# Sequence changes in an antibody Fv against toxin RelG

The target is the bacterial toxin RelG: MVLYKILWKKSAEKDLKNIPHKLINRIIEVIDSLSKNPLPPRVRKITGSVNLYRLRIGDYRIIYEVNSNIKNVMIIYIRNRKDVYK

The starting Fv, with each chain numbered sequentially, is: VH: QVQLVESGGGVVRPGRSLRLSCAASGFTLSDYKMNWVRQAPGKGLEWVAYISSYVDVTYYRDSVKGRFTISRDDSKNTLYLQMNSLRTEDTAVYYCARMVSYFNPSGQYLKILGVWGLGTTVTVSS VL: DIVMTQSPLSLSVTPGEPASISCRSSQSLLYIFGLNYLDWYLQKPGHSPQLLIYLVSNRGSGVPDRFSGSGSGTEYTLKISRVEAEDVGVYYCMQTLLPLLTFGQGTKLEIK

Here is the predicted structure of the unmutated complex.
């Protein structure tokens, strides 16, 4: 089995520190599962982007990029929907 | 007390099937990532299969993929390993193990196989 | 898959003397927050494995301070400063970076 490598932008790592502990394990489990399937059923491609995708978990959105040629997933940011305008 | 108890091992001939059970007590099994790990006689530990807690994702070692199925029954708080087309090299003690994942106060993200069952023995021989 | 390679595979130690076990991974285990996802487990004779060290250098609950871990990237070491009789068993390193968990081959520690 060939798995995608999960990479993180530093901004995404910082975003994790703002996530409630009750939800953070769930978010990380979803991110880890992208190594097997980077395009799960509920994913949405971001319109106008090359390969950016969005997943929802509770009130949070995970934005990530998929490069299928080198089998990488880059986690860009994880934001609460209320902070989208910021 | 948190406990895992495996059952369903036995002696079978190659090509047959067995279903292992892992009964969990003291915690809700579906809240945790669960693993099967095996140990052939006189050999080291070998990871077999994984089931996630939230996203219902499974992983298998290549040598068992397509033959083994990890699953759980939340109503019985029990993890399963369905083993089909058994081979002599599948002979081992099979452990279930609970993985806990969380951020500690120091900001470290932990992944710990902290709870192991007692094991159940599978012998595949002619 | 990440291959984990231990050395030595067998170790015979006089009580009170130090012991050292090496573990090498086929790729870096570095992940978020600068952490390396390498754990150590001990399996005492006749028992299930038990957690010894997590994230390279953190002792599990009830683990004596004579056990210490170090390393980064692809190279890791477990040290026992003074081996005691209850330390007998097989020591395994394991990576938790990927969901496909992989163990080293194990290092059997015996008392002379």

All complexes here are modeled, and all binding outcomes are predicted from them rather than measured.

1. Heavy Y59->E is predicted to bind more loosely than the starting design, which serves as the reference until a variant improves on it. The tyrosine, in CDR-H2, rests against target M1 and K36, whereas glutamate forms a salt bridge with target K36. Pairing opposite charges looks attractive, but an exposed salt bridge competes with water and probably does not repay the lost ring packing.

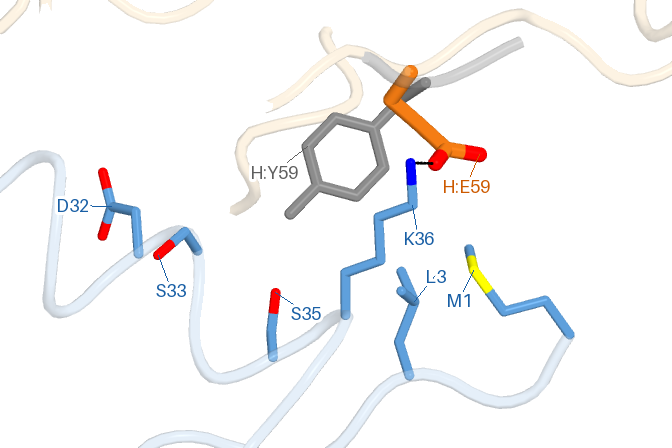
Heavy Y59->E, with the old side chain gray, the new one orange and target residues, including M1 and K36, blue. Here and below, any dashes link polar atoms that lie close in one sampled model; a bond that most other predictions lack is treated as absent in the text.

2. In the model, heavy S53->G leaves binding about the same. This CDR-H2 serine hydrogen-bonds to target E29 through both backbone and side chain. Glycine keeps the backbone bond, and heavy K33 gains a salt bridge to target D32. The hydroxyl appears dispensable, or at least easily compensated. The reference stays.

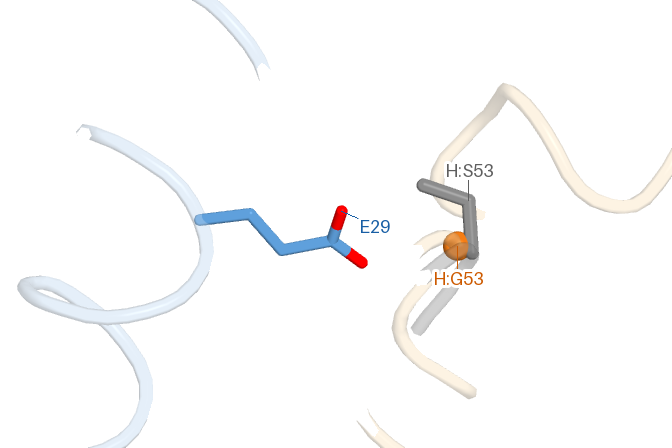
Heavy S53->G beside target E29.

3. With heavy S53->A + light F33->L, the hold on the target is expected to tighten, and this variant becomes the reference. Alanine keeps the backbone bond to target E29. In CDR-L1, leucine keeps the backbone bond to target E13 but lacks the ring's packing against target E13, L16 and K17. The salt bridge from heavy K111 to target D32 also goes, as does light Y31's contact with target I6. These losses do not explain the gain, and neither change can be credited alone.

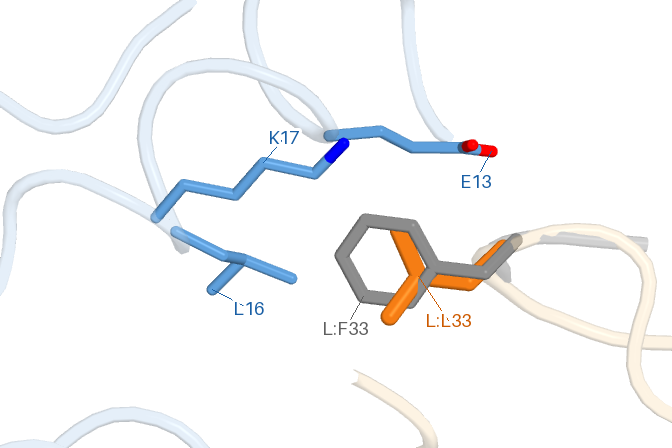
Light F33->L beside target E13, L16 and K17.

4. Heavy Y54->F + heavy V55->P diminishes predicted affinity and is set aside. Phenylalanine keeps the backbone bond to target E29, but lies against target R26 and V30 where tyrosine covers N25, R26 and E29. Proline loses valine's packing and its backbone bond to target E29. The hydrogen bonds to target N25 shift too, with heavy S101 and Y109 losing theirs and heavy F103 gaining one. Proline has no amide hydrogen to donate, which makes it a plausible cause, although its effect is not isolated.

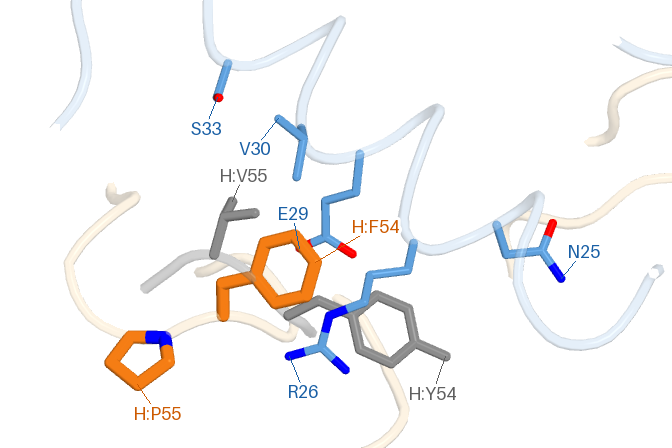
Heavy Y54->F + heavy V55->P near target N25, R26, E29 and V30.

5. Against the reference, heavy A53->H + light Y31->E is predicted to give a far poorer binder. In the reference, the alanine's backbone bonds to target E29, and the tyrosine both leans on and hydrogen-bonds to target W8. The variant cannot be placed reliably, so its contacts are unknown. Histidine may crowd a site suited to small residues, or glutamate may be a poor partner for the target's tryptophan and nearby D32. Neither change is kept.

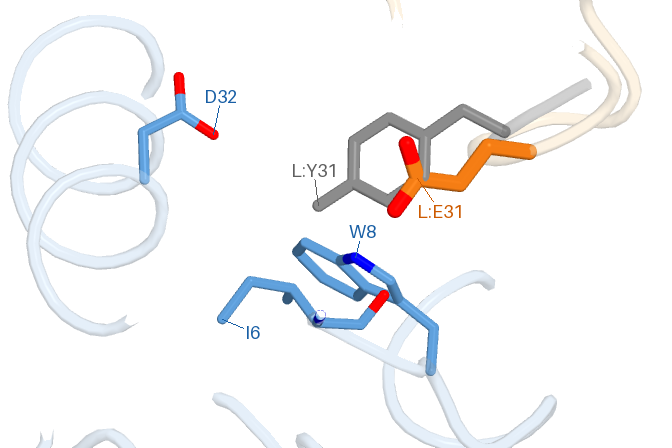
Light Y31->E near target I6, W8 and D32.

6. With heavy Y102->G, the modeled association seems to hold steady. Both residues only graze target N25, so this CDR-H3 ring appears to contribute little. Target D32 gains a salt bridge from heavy K111 and a hydrogen bond from light Y31, without a clear net benefit. The reference retains its tyrosine.

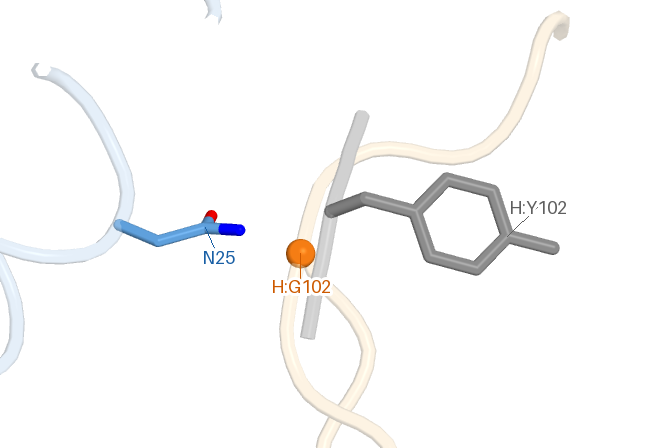
Heavy Y102->G near target N25.

7. Heavy Y54->K is computed to bind far more loosely than the reference and is dropped. Tyrosine spreads across target N25, R26 and E29, while the lysine variant has no trustworthy bound arrangement. One reasonable inference is that a flexible, positive side chain replaces the broad ring badly, particularly beside the positive target R26.

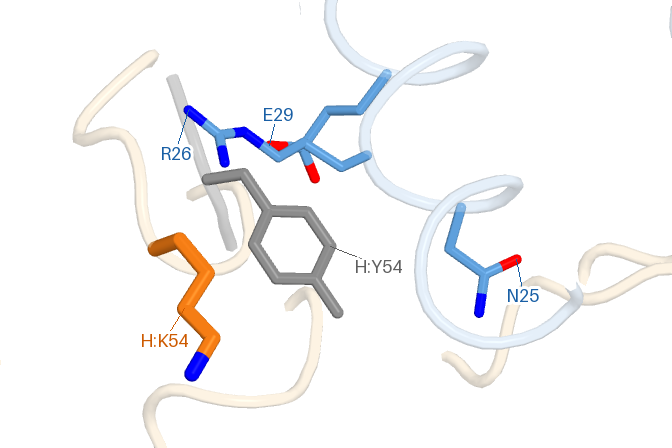
Heavy Y54->K overlaid on the reference pose, with target N25, R26 and E29.

8. According to the model, heavy V55->L + heavy F103->Q greatly decreases binding. Leucine still meets target V30 but loses valine's backbone bond and packing with target E29. Glutamine still meets target I24, but offers a polar amide to a hydrophobic side chain. Heavy Y109 also loses its hydrogen bond to target N25, while heavy K111 gains a salt bridge to target D32. Either change could be responsible, and both are discarded.

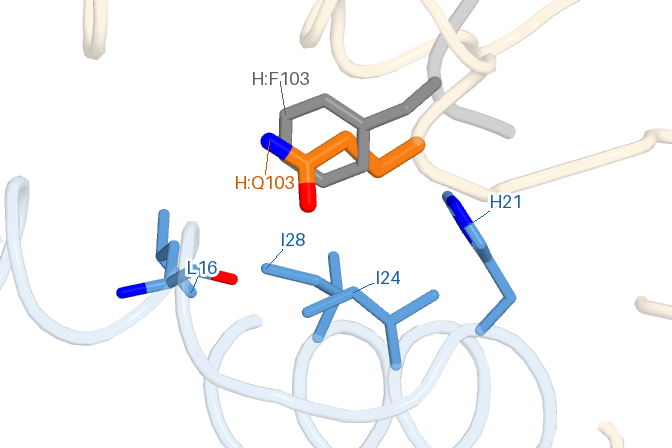
Heavy F103->Q among target L16, H21, I24 and I28.

9. Once heavy V100->D is present, the Fv's grip is predicted to tighten, and the change joins the reference. Neither valine nor aspartate makes a lasting contact with the target, so direct contacts do not explain the result. An effect on the shape of CDR-H3 or on longer-range electrostatics is possible.

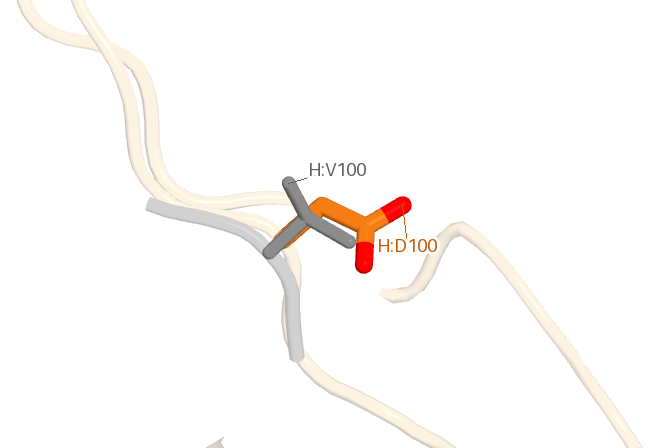
Heavy V100->D, with no target residue close enough to show.

10. Heavy S52->N + light Y31->W seems to leave computed affinity intact. Asparagine sits against target E29 as serine does. Tryptophan gives up tyrosine's hydrogen bonds to target W8 and D32, and only brushes those residues and target I6 and I28. Meanwhile heavy K33 gains a salt bridge to target E29, and light P99 settles against target L3. Gains and losses may cancel, and the reference is unchanged.

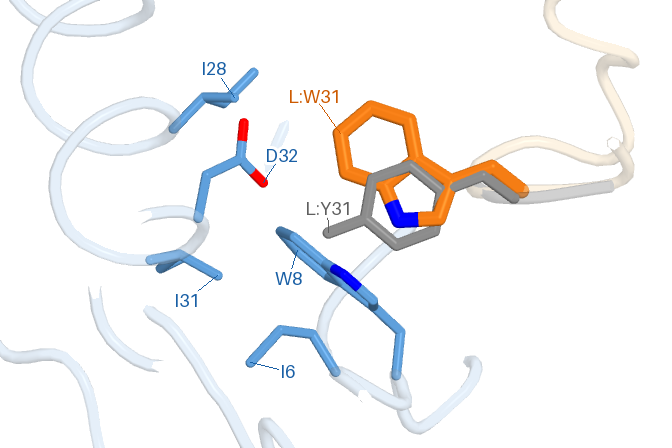
Light Y31->W near target I6, W8, I28 and D32.

11. Compared with the reference, heavy Y109->M is predicted to make a poorer binder. Methionine preserves the packing against target I28 but loses tyrosine's hydrogen bond to target N25. A new salt bridge between heavy K33 and target E29 does not make up the difference. Tyrosine stays, and probably suits this CDR-H3 site because it serves a nonpolar and a polar neighbor at once.

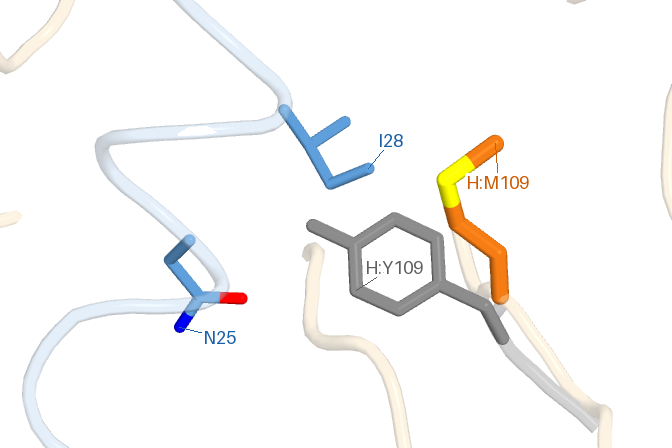
Heavy Y109->M beside target N25 and I28.

12. With heavy Y54->N, the modeled association deteriorates. Asparagine keeps the contact with target R26 and the backbone bond to target E29, and even adds a side-chain bond to that glutamate. However, packing against target N25 and E29 disappears, along with heavy V55's backbone bond. An extra polar contact apparently cannot replace the ring's coverage, and the change is not kept.

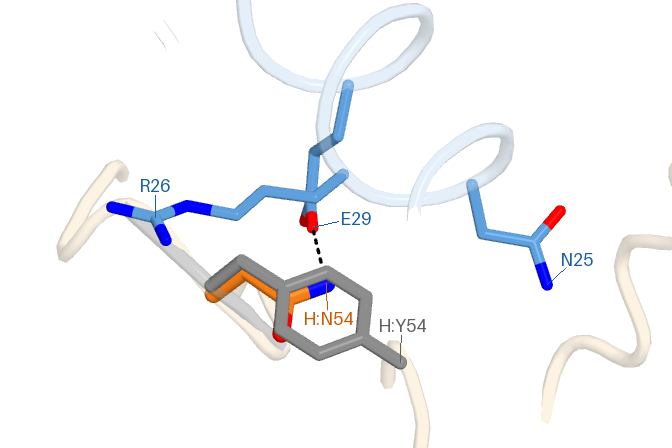
Heavy Y54->N beside target N25, R26 and E29.

13. Heavy Y54->R is expected to bind far more loosely than the reference, which stands. Arginine could in principle pair with target E29, yet it hardly reaches it, and heavy V55 loses its contacts with target E29 and V30. New contacts from heavy K33 to target D32 and heavy V57 to target S33 do not compensate. Together with the lysine variant, this suggests that a long, positive side chain is especially unwelcome near target R26.

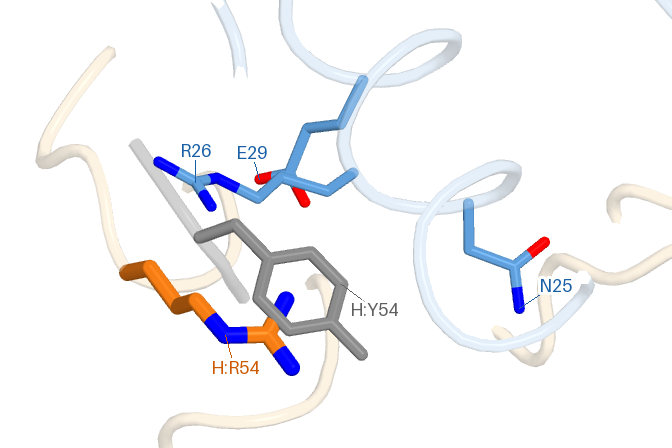
Heavy Y54->R beside target N25, R26 and E29.

14. The model indicates that heavy Y54->V + heavy T58->V decreases binding, so neither is carried forward. Heavy V58 preserves the backbone bond to target K36. Heavy V54 keeps contact with target R26 and E29 but no longer covers target N25. Heavy V55 lets go of target E29 and heavy Y109 loses its bond to target N25, although heavy F103 gains contact with target I28. The result fits a preference for the ring at heavy 54, but the threonine change may contribute.

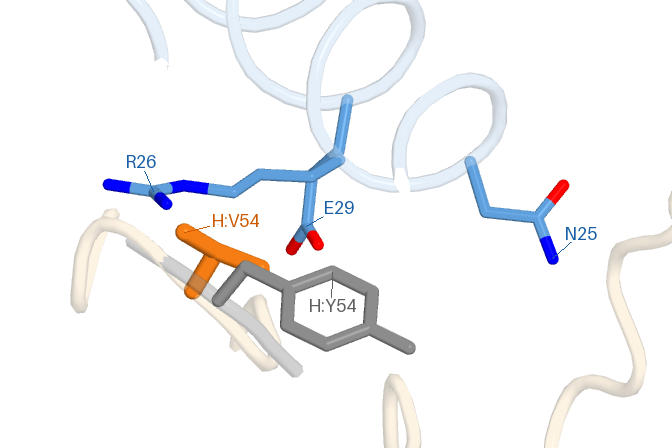
Heavy Y54->V beside target N25, R26 and E29.

15. With heavy S52->A in place, the hold on the target is predicted to tighten, giving a new reference. Serine presses against target E29, while alanine only skims target E29 and S33. Around it, heavy A53 moves against target E29, and heavy K33 forms salt bridges with target E29 and D32. Heavy Y54 and V55 lose their backbone bonds to target E29, and the tyrosine loses contact with target N25. Removing the hydroxyl may let the loop seat differently, but such mixed shifts give no single explanation.

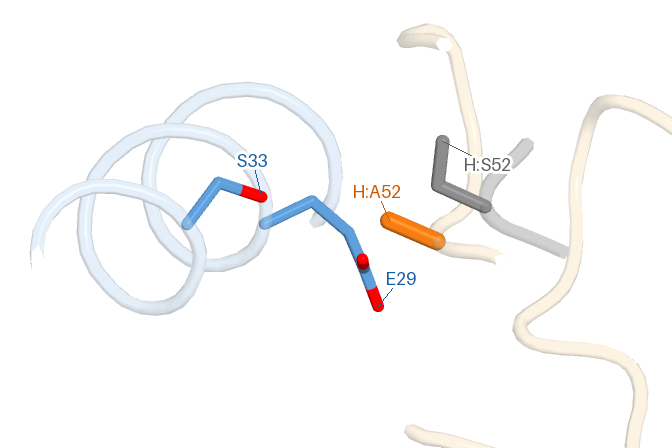
Heavy S52->A near target E29 and S33.

16. Heavy K33->A + heavy Y102->G enhances predicted affinity, and both changes are kept. Alanine, in CDR-H1, gives up lysine's salt bridges to target E29 and D32, while glycine, like tyrosine, scarcely meets target N25. Heavy A52, Y54 and V55 gain packing against target E29, N25 and V30, respectively, and heavy A53, V57 and Y59 lose contacts with target E29, K36 and S35. The glycine change is neutral alone in variant 6, which points toward the alanine, though that comparison uses an earlier reference. A shorter side chain may let CDR-H2 fit the target helix better.

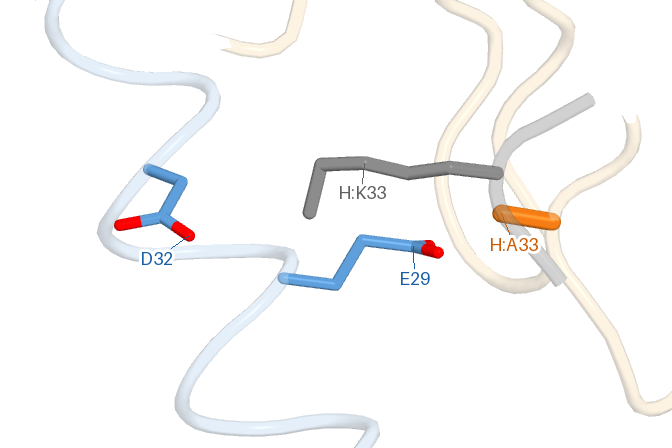
Heavy K33->A near target E29 and D32.

Variant 16 is the best design overall, with a confidently modeled interface and predicted binding far better than at the start. It carries heavy K33->A + heavy S52->A + heavy S53->A + heavy V100->D + heavy Y102->G + light F33->L.

Its sequence is: VH: QVQLVESGGGVVRPGRSLRLSCAASGFTLSDYAMNWVRQAPGKGLEWVAYIAAYVDVTYYRDSVKGRFTISRDDSKNTLYLQMNSLRTEDTAVYYCARMDSGFNPSGQYLKILGVWGLGTTVTVSS VL: DIVMTQSPLSLSVTPGEPASISCRSSQSLLYILGLNYLDWYLQKPGHSPQLLIYLVSNRGSGVPDRFSGSGSGTEYTLKISRVEAEDVGVYYCMQTLLPLLTFGQGTKLEIK

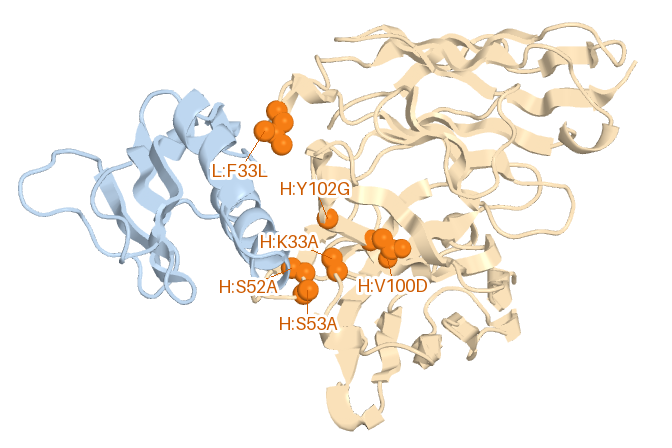
The final complex, with the target pale blue, the Fv pale orange and side chains that differ from the start as orange spheres.

The predictions favor a binder that fits closely along the RelG helix bearing N25, R26 and E29. In CDR-H2, that means small residues at heavy 52 and 53, tyrosine at heavy 54 and valine at heavy 55, with the backbone of the last three bonding to target E29. Heavy Y59 is favored over glutamate against target K36. In CDR-H3, heavy F103 and Y109 cover the hydrophobic patch at target I24 and I28, heavy S101 and Y109 hydrogen-bond to target N25, and heavy K111 pairs with target D32. Aspartate is favored at heavy 100 despite making no steady contact, and heavy 33 and 102 can be small.

On the light chain, Y31 engages target I6, W8 and D32, although tryptophan is tolerated in one paired variant. Light L33 suffices beside target E13 and L16.

The predictions argue most clearly against replacing heavy Y54, above all with lysine or arginine, and against trading the rings at heavy 59 and 109 for side chains that do only part of their work. Proline or leucine at heavy 55, histidine at heavy 53, glutamine at heavy 103 and glutamate at light 31 are also suspect, though each appears only alongside another change. On this surface, close fit and aromatic packing are better guides to predicted binding than added salt bridges.